The target is a TlpA family protein disulfide reductase from Pseudomonadota.

Target sequence: MRQLRFIINLKKPYLFPVSLCLLLTSMTSLADISKAPAIHLPAIEGEVDLVQLQDKLVYLDFWASWCDPCRDSFPWMAEMKEKYGSDGLEVVAVNLDKERTLADKFLDTMKVNFVVAFDASGESAEKYKLRGMPGSYLIGRDGNIQASNLGFNDRDKAKLEAALKVLLQQQ

Starting minibinder sequence: DFEGIVRENFLSVIKPESYEAEPRPRGDRVDVYFRVRFADGEEAERVALVDRAARRLGQVMLLRHIPAPQ

A model of the two together, with the target as the first chain:
Amino acid sequence: MRQLRFIINLKKPYLFPVSLCLLLTSMTSLADISKAPAIHLPAIEGEVDLVQLQDKLVYLDFWASWCDPCRDSFPWMAEMKEKYGSDGLEVVAVNLDKERTLADKFLDTMKVNFVVAFDASGESAEKYKLRGMPGSYLIGRDGNIQASNLGFNDRDKAKLEAALKVLLQQQ
Amino acid sequence: DFEGIVRENFLSVIKPESYEAEPRPRGDRVDVYFRVRFADGEEAERVALVDRAARRLGQVMLLRHIPAPQ
């Protein structure tokens, strides 16, 4: 049974006592919440820029045409966009294929209602320290990574939907 | 070569610190067994299914995952 790492980053620090001040003197060891690396990429229509999505909860997904579990995540992402898009969810799927025609072939088999961007260089995946595929990140309206997930299976669907519902309610 | 296909399409994305690979022909495909290690101690064992005739990566499956130590 594969173990999937699921991390929920709490954006607002819950530690305000005097001991928090002492922890801040060791800042490099305490800062696990990180600002999401920039995304500014061509998309099917125009381009996508995470700075322009700062008023949204962003579900960022990295995928490639050879990635079989990505075929399972795409219908789920479309469902999440349909259910929660009006509540402030944006879904951005970043393609990592070296050749665009491979991505287009994958997309022809899918119903996609969300943003699809393209990064043949793989620079965005490197900045996010992607470890496998699919890899996904929930980016809060504050621009910080609030959760991440490696892989995609049926257990991930429930966990990820619960996380995005909580994060949508916080703003 | 078949290891090179995995390197160019998968390993170039996840950028492990080191890896070992063993291609195994399986008729119309080559199964490339490989192990990756990351700097933080995370490891994974995978198999990449490569179409032999087209020389194209088809699927990468996870066989074993060793999370980074705390």

All structures and binding changes described here come from computational prediction, and none has been measured.

## Step 1: positions 14 and 50

With isoleucine 14 to valine and valine 50 to isoleucine installed, the binder is predicted to be superior to the starting design. In the binder's first helix, Ile14 meets only target Arg131, whereas Val14 lies against Leu130, Arg131 and Gly132. The pose shifts, and binder Val13 reaches target Leu96. The smaller side chain may let the helix settle closer, although position 50, without steady target contact in either form, could contribute indirectly. This variant becomes the baseline.

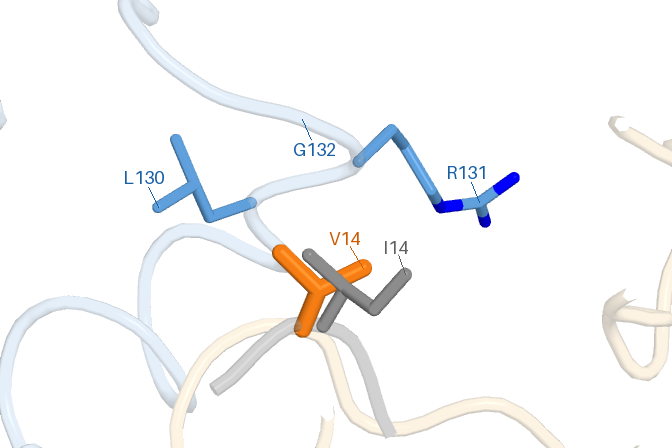
Isoleucine 14 to valine near target Leu130, Arg131 and Gly132, with the old side chain gray, the new one orange and target residues blue. The close-ups each come from a single predicted structure, whose polar contacts are dashed; the description keeps to bonds found in a majority of the models.

## Step 2: positions 15 and 59

The predicted binding call for lysine 15 to glutamine with glutamine 59 to arginine is essentially no change. Gln15, in a binder loop, still touches target Glu126 but cannot keep the lysine's salt bridge. On the fourth strand, Arg59 adds a salt bridge to target Asp68, and the pose shifts. One ion pair may offset the other. The baseline is kept.

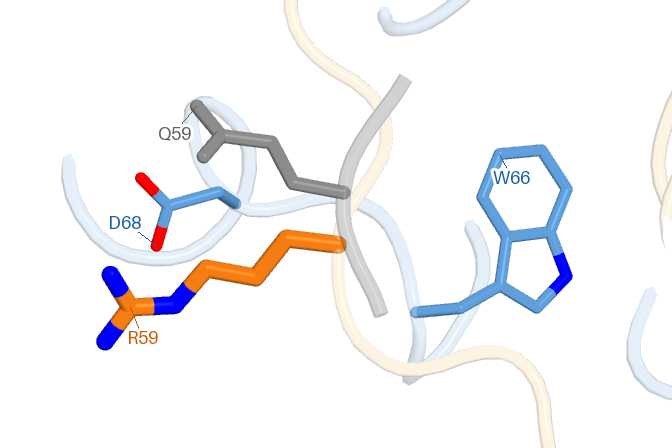
Glutamine 59 to arginine near target Trp66 and Asp68.

## Step 3: positions 38 and 42

Relative to the baseline, phenylalanine 38 to serine and glutamate 42 to tyrosine make the predicted interaction weaker. Binder Phe38, on the second strand, and Glu42, on the third, both engage target Arg131, one with an aromatic ring and the other through a salt bridge. The mutations remove that ring and that charge together. The variant cannot be placed reliably on the target and is set aside.

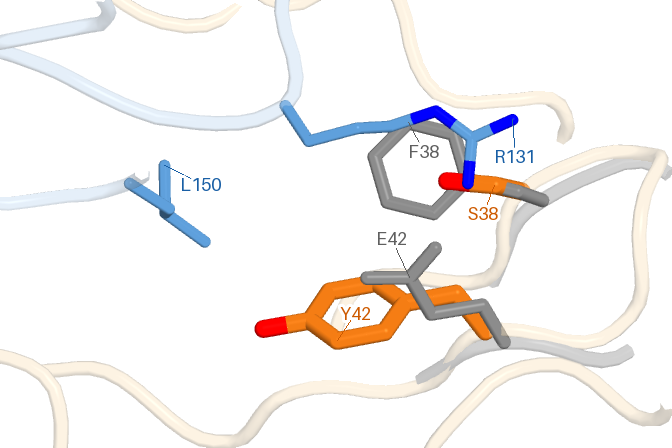
Glutamate 42 to tyrosine and phenylalanine 38 to serine, overlaid on the baseline pose near target Arg131 and Leu150.

## Step 4: positions 14 and 42

After valine 14 to leucine and glutamate 42 to aspartate, predicted binding deteriorates sharply. The binding mode becomes uncertain, so any explanation is tentative. Leucine may fit poorly where Val14 meets target Leu130 through Gly132, and aspartate, though still acidic, may be too short to reach target Arg131. Neither mutation is kept.

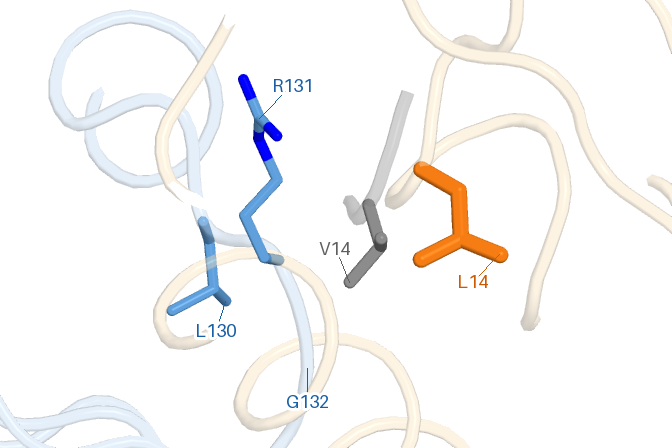
Valine 14 to leucine, overlaid on the baseline pose near target Leu130, Arg131 and Gly132.

## Step 5: positions 8 and 42

The variant carrying glutamate 8 to tyrosine and glutamate 42 to leucine has a far looser predicted grip. Binder Glu8, in the first helix, only grazes target Lys98, whereas Glu42 pairs with target Arg131. No dependable pose emerges. Loss of that salt bridge is the likelier cause, though the mutations are not tested separately. The baseline stands.

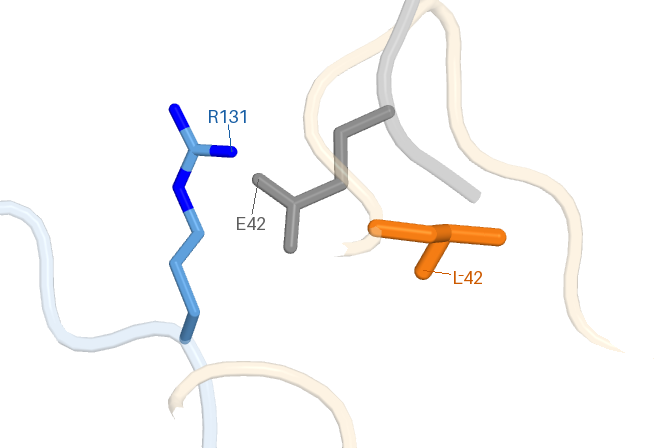
Glutamate 42 to leucine, overlaid on the baseline pose near target Arg131.

## Step 6: positions 44 and 46

Alanine 44 to serine with arginine 46 to isoleucine is predicted to enhance binding greatly. Both lie on the binder's third strand. Arg46 gives up a hydrogen bond to the backbone of target Arg131, a residue that Ser44 and Ile46 only brush.

The pose shifts, however. Binder Phe10 gains target Arg131 and Met133, and binder Lys15 hydrogen bonds to the backbone of target Ser121. Meanwhile, binder Val14 leaves Arg131 and Gly132, and binder Asp40 loses its salt bridge to Arg131. Removing a positive charge beside the target arginine may permit better seating, but neither mutation can be credited alone. Both enter the baseline.

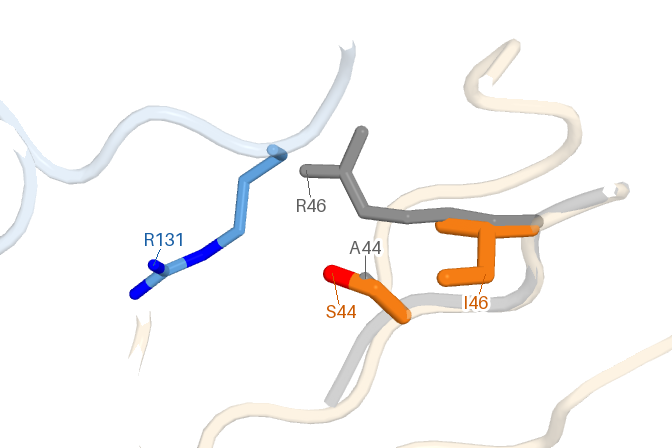
Arginine 46 to isoleucine and alanine 44 to serine near target Arg131, with the earlier binder overlaid on the variant's pose.

## Step 7: positions 10 and 62

With phenylalanine 10 to lysine and leucine 62 to tryptophan installed, the binder is expected to be far inferior. Binder Phe10 lies against target Trp66 and Arg131 through Met133. Binder Leu62, on the fourth strand, meets target Leu4, Arg131 and Leu150. Lysine brings charge to a largely nonpolar patch beside an arginine, and tryptophan may be too bulky. The variant's placement is unresolved, and it is dropped.

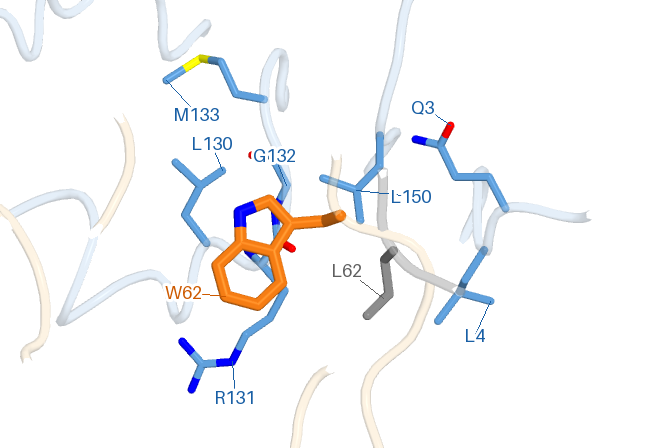
Leucine 62 to tryptophan, overlaid on the baseline pose near target Leu4, Arg131 and Leu150.

## Step 8: positions 42 and 61

The computed binding call for glutamate 42 to histidine with methionine 61 to lysine is a large loss. His42 abandons the salt bridge to target Arg131, and Lys61, on the fourth strand, lacks the methionine's contact with target Gln3. Neighboring binder Leu62 also loses its backbone hydrogen bond and packing with target Leu4. Two separate attachments thus give way, and the baseline is unchanged.

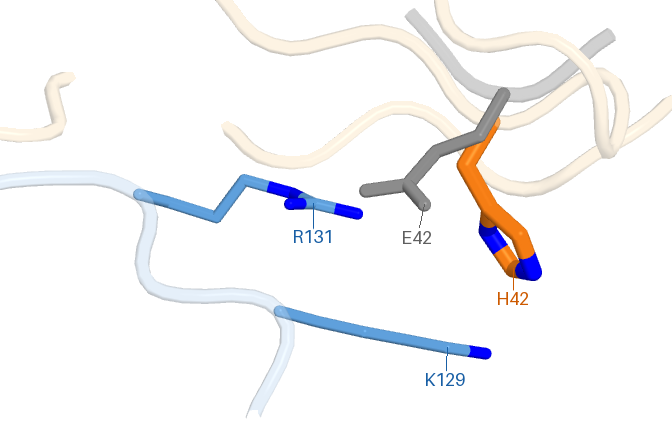
Glutamate 42 to histidine near target Lys129 and Arg131.

## Step 9: positions 59 and 61

Against the baseline, glutamine 59 to isoleucine and methionine 61 to threonine make the modelled interaction much weaker. Binder Gln59 rests against target Pro69, and Met61 against target Gln3. The shorter, branched replacements may not reach these partners, but without a reliable pose the cause remains open. Neither is retained.

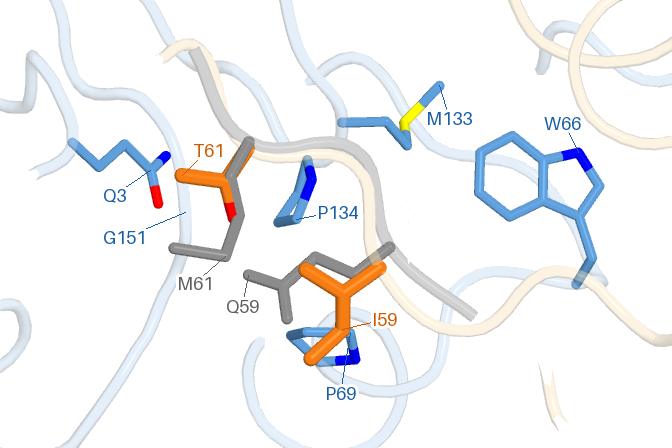
Glutamine 59 to isoleucine and methionine 61 to threonine, overlaid on the baseline pose near target Gln3, Trp66 and Pro69.

## Step 10: positions 15 and 62

Following lysine 15 to leucine and leucine 62 to methionine, predicted binding falls steeply. Leu15 still touches target Glu126 but loses both the salt bridge and the hydrogen bond to target Ser121. Met62 keeps target Arg131 and Leu150 yet releases Leu4, and binder Met61 leaves target Gln3. Either the lost polar bonds or the loosened target N-terminus could account for the decline. The baseline is kept.

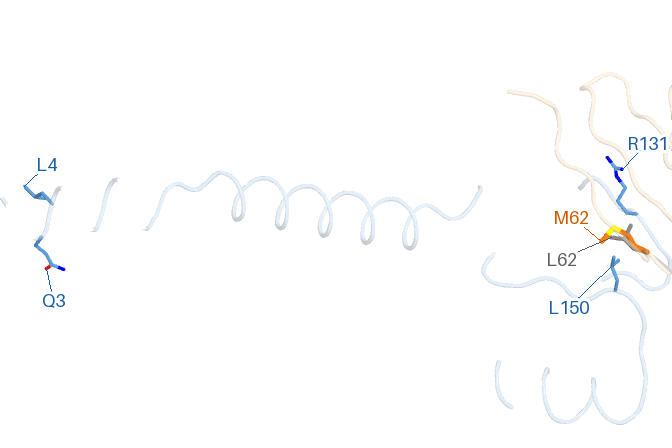
Leucine 62 to methionine near target Gln3, Leu4, Arg131 and Leu150.

## Step 11: positions 42 and 61

The glutamate 42 to arginine, methionine 61 to glutamate variant is predicted to hold the target much more loosely. Arg42 trades a salt bridge with target Arg131 for a probably repulsive approach to target Lys129, and Glu61 loses target Gln3. Binder Phe10 and Phe38 both leave Arg131, and binder Leu62 loses its backbone bond to target Leu4. A new hydrogen bond from binder His65 to Arg131 does not compensate, and the variant is discarded.

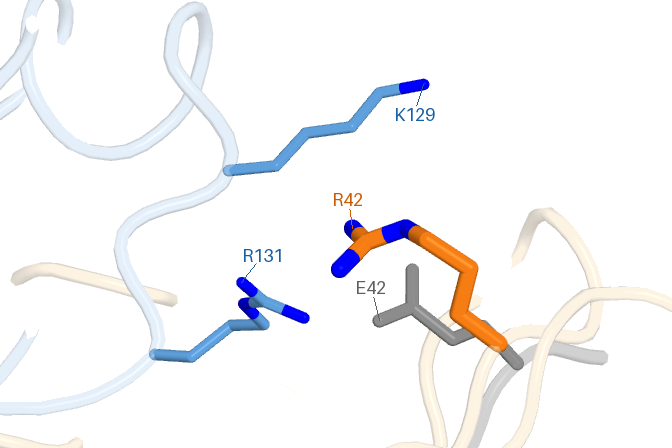
Glutamate 42 to arginine near target Lys129 and Arg131.

## Step 12: positions 9 and 61

Asparagine 9 to lysine with methionine 61 to leucine is expected to reduce binding. In the first helix, Lys9 touches target Trp66 as the asparagine does, while Leu61 retains only a marginal contact with target Gln3. Methionine's reach may matter, although such small contact changes do not fully explain the result. The baseline stands.

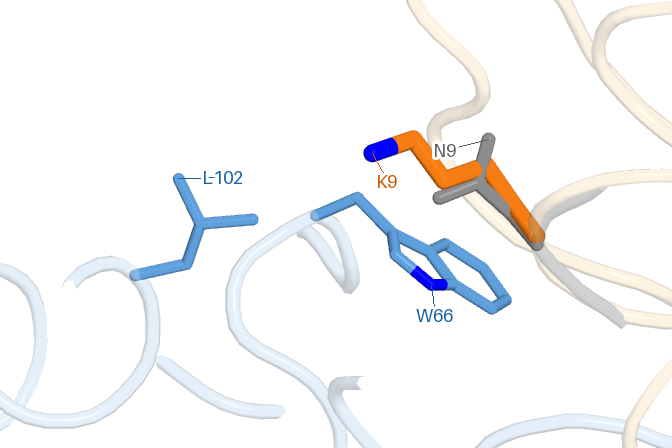
Asparagine 9 to lysine near target Trp66 and Leu102.

## Step 13: positions 38 and 63

Carrying phenylalanine 38 to leucine and leucine 63 to valine, the binder is modelled as far inferior. Leu38 still meets target Arg131, but binder Glu42 switches its salt bridge from that residue to target Lys129. The shorter Val63, on the fourth strand, loses target Met1. Binder Met61 and Val14 also leave target Gln3 and Leu130, respectively. The phenylalanine ring may help position Arg131, though this pair cannot establish that. Neither mutation is kept.

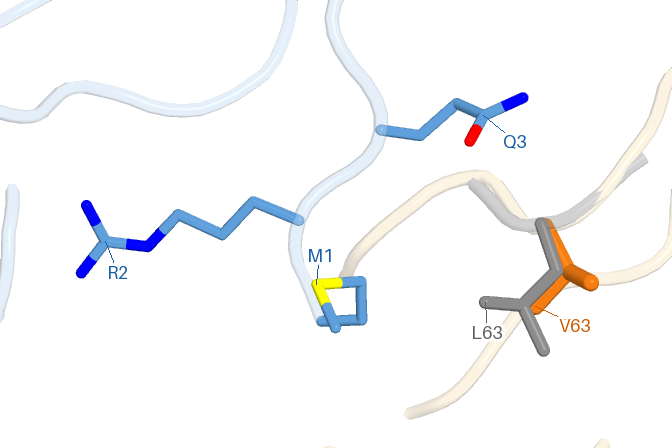
Leucine 63 to valine near target Met1, Arg2 and Gln3.

## Step 14: positions 43 and 58

The predicted binding call for glutamate 43 to glutamine with glycine 58 to isoleucine is a gain. Position 43, on the third strand, has no steady target contact before or after. On the fourth strand, Ile58 preserves the glycine's backbone hydrogen bond with target Asp68 and adds side-chain contact with it, while binder Arg56 comes to lie against target Trp66. Isoleucine also favors strand geometry and plausibly steadies this edge, although removing the charge at 43 may contribute. The variant becomes the baseline.

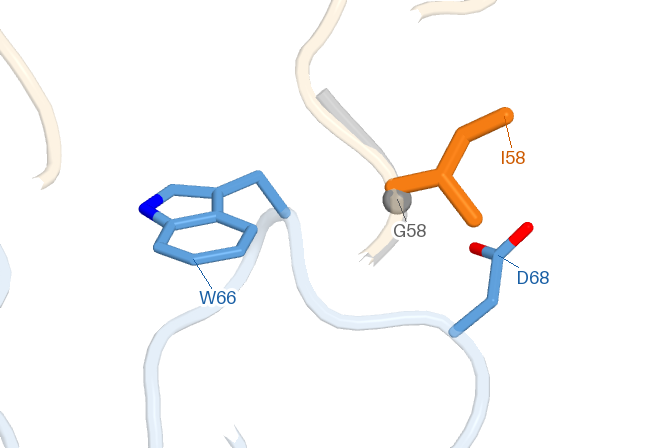
Glycine 58 to isoleucine near target Trp66 and Asp68.

## Step 15: positions 58 and 62

Compared with the baseline, isoleucine 58 to serine and leucine 62 to phenylalanine weaken the predicted interaction. Ser58 keeps the backbone bond to target Asp68 but exchanges packing for another hydrogen bond. Phe62 retains target Arg131 and Leu150 and loses Leu4. Target Trp66 gains binder Phe10 but loses packing from binder Arg56. The added polar bond apparently cannot offset the lost packing, and the baseline is unchanged.

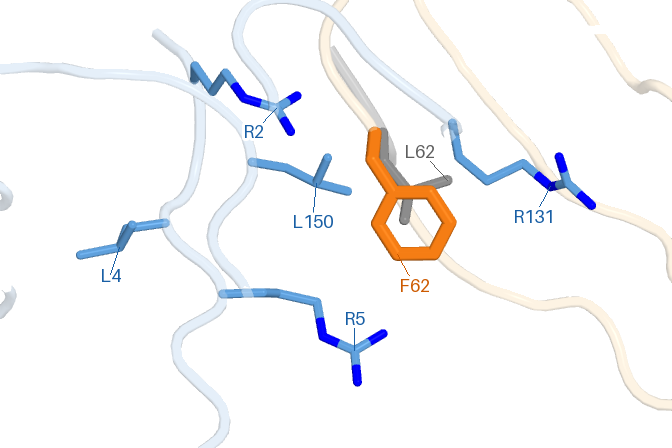
Leucine 62 to phenylalanine near target Leu4, Arg131 and Leu150.

## Step 16: positions 15 and 38

After lysine 15 to proline and phenylalanine 38 to isoleucine, computed binding deteriorates greatly. Pro15 stays beside target Glu126 without the salt bridge or the hydrogen bond to target Ser121, and may constrain the loop. Ile38 touches target Arg131 but offers no aromatic face to its positive charge. Binder Val13 gains target Gly122, while binder Arg56 loses packing against target Trp66. The variant is set aside.

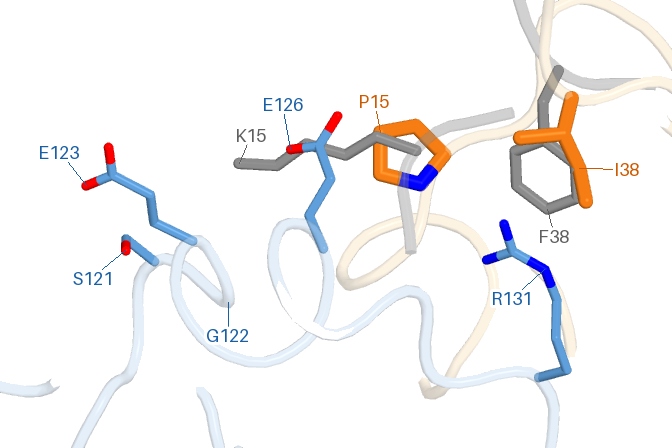
Lysine 15 to proline and phenylalanine 38 to isoleucine near target Ser121, Glu126 and Arg131.

## Step 17: positions 10 and 56

The phenylalanine 10 to methionine, arginine 56 to lysine variant has a much looser predicted hold. Binder Phe10 covers target Arg131 through Met133. Binder Arg56 lies along target Trp66, hydrogen bonds to its backbone and forms a salt bridge with target Asp68. The replacements preserve hydrophobicity and charge, respectively, but lack the flat ring and guanidinium group, so shape may matter. No trustworthy pose results, and the baseline stays.

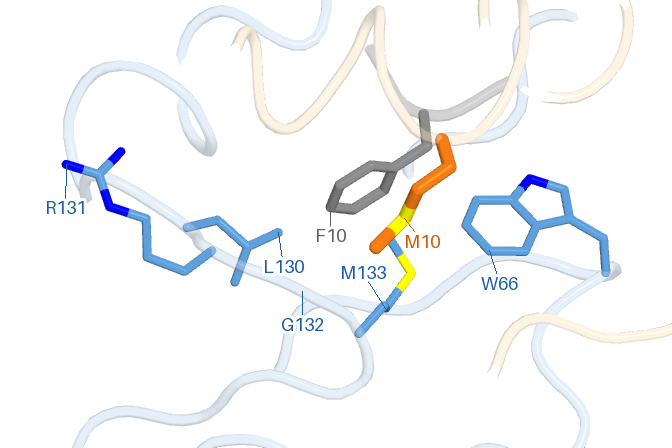
Phenylalanine 10 to methionine, overlaid on the baseline pose near target Trp66, Arg131 and Met133.

## Step 18: positions 56 and 57

Arginine 56 to valine with leucine 57 to methionine is predicted to reduce binding severely. Val56 only skims target Trp66 and forfeits both the hydrogen bond and the salt bridge to target Asp68. Met57 maintains the leucine's contact with Trp66, and binder Val60 gains one, so the missing arginine is the more likely cause. Neither mutation is retained.

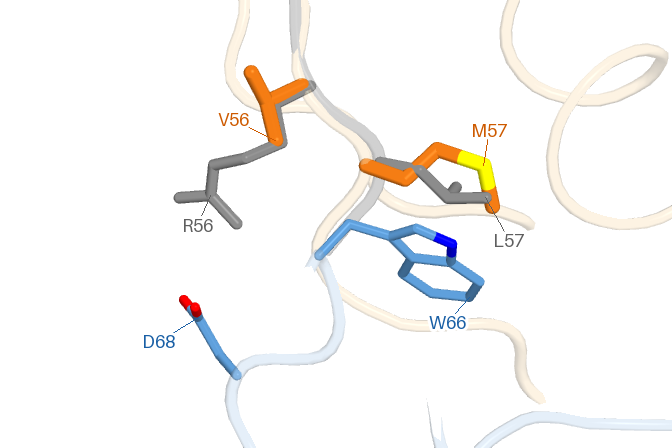
Arginine 56 to valine and leucine 57 to methionine near target Trp66 and Asp68.

## Final design and target preferences

The best design is the step 14 variant, which carries Val14, Gln43, Ser44, Ile46, Ile58 and Ile50. Its interface is confidently modelled, and its predicted binding far exceeds that of the starting design.

Final sequence: DFEGIVRENFLSVVKPESYEAEPRPRGDRVDVYFRVRFADGEQSEIVALIDRAARRLIQVMLLRHIPAPQ

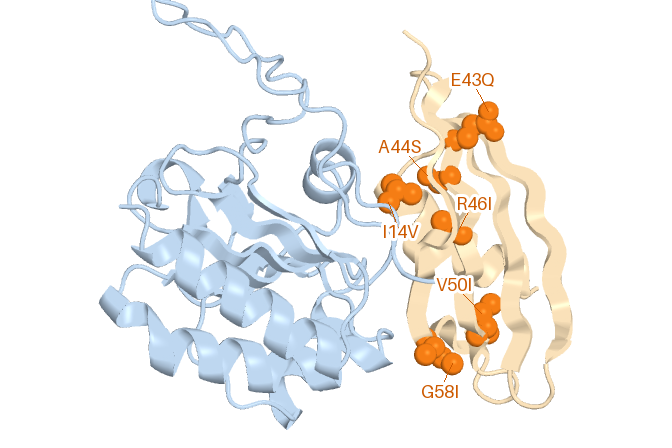
The final complex, with the target pale blue, the binder pale orange and side chains that differ from the start as orange spheres.

Because all mutations come in pairs, preferences at single positions are inferences. Around target Arg131, the predictions favor aromatic rings at binder positions 10 and 38 and glutamate at 42, where every variant with a replacement, even aspartate, fares worse. Nearby, they favor a compact valine at 14 against target Leu130, and serine at 44 with isoleucine rather than arginine at 46. Binder Asp40 pairs with target Lys129, and Lys15 suits target Glu126 and the Ser121 backbone.

Along the binder's fourth strand, the predictions favor arginine at 56 to span target Trp66 and Asp68, with nonpolar side chains at 57 and 58. Backbone hydrogen bonds join binder Ile58 to target Asp68 and binder Val60 to target Met133. Binder Leu62 fits among target Leu4, Arg131 and Leu150, and methionine is preferred at 61, although its contact with the target's N-terminus is absent from the final model.

The predictions argue against positive charge at binder positions 10 and 42, nonpolar residues at 15, larger side chains at 62, and replacing the rings at 10 and 38 or the arginine at 56, even with apparently conservative substitutes.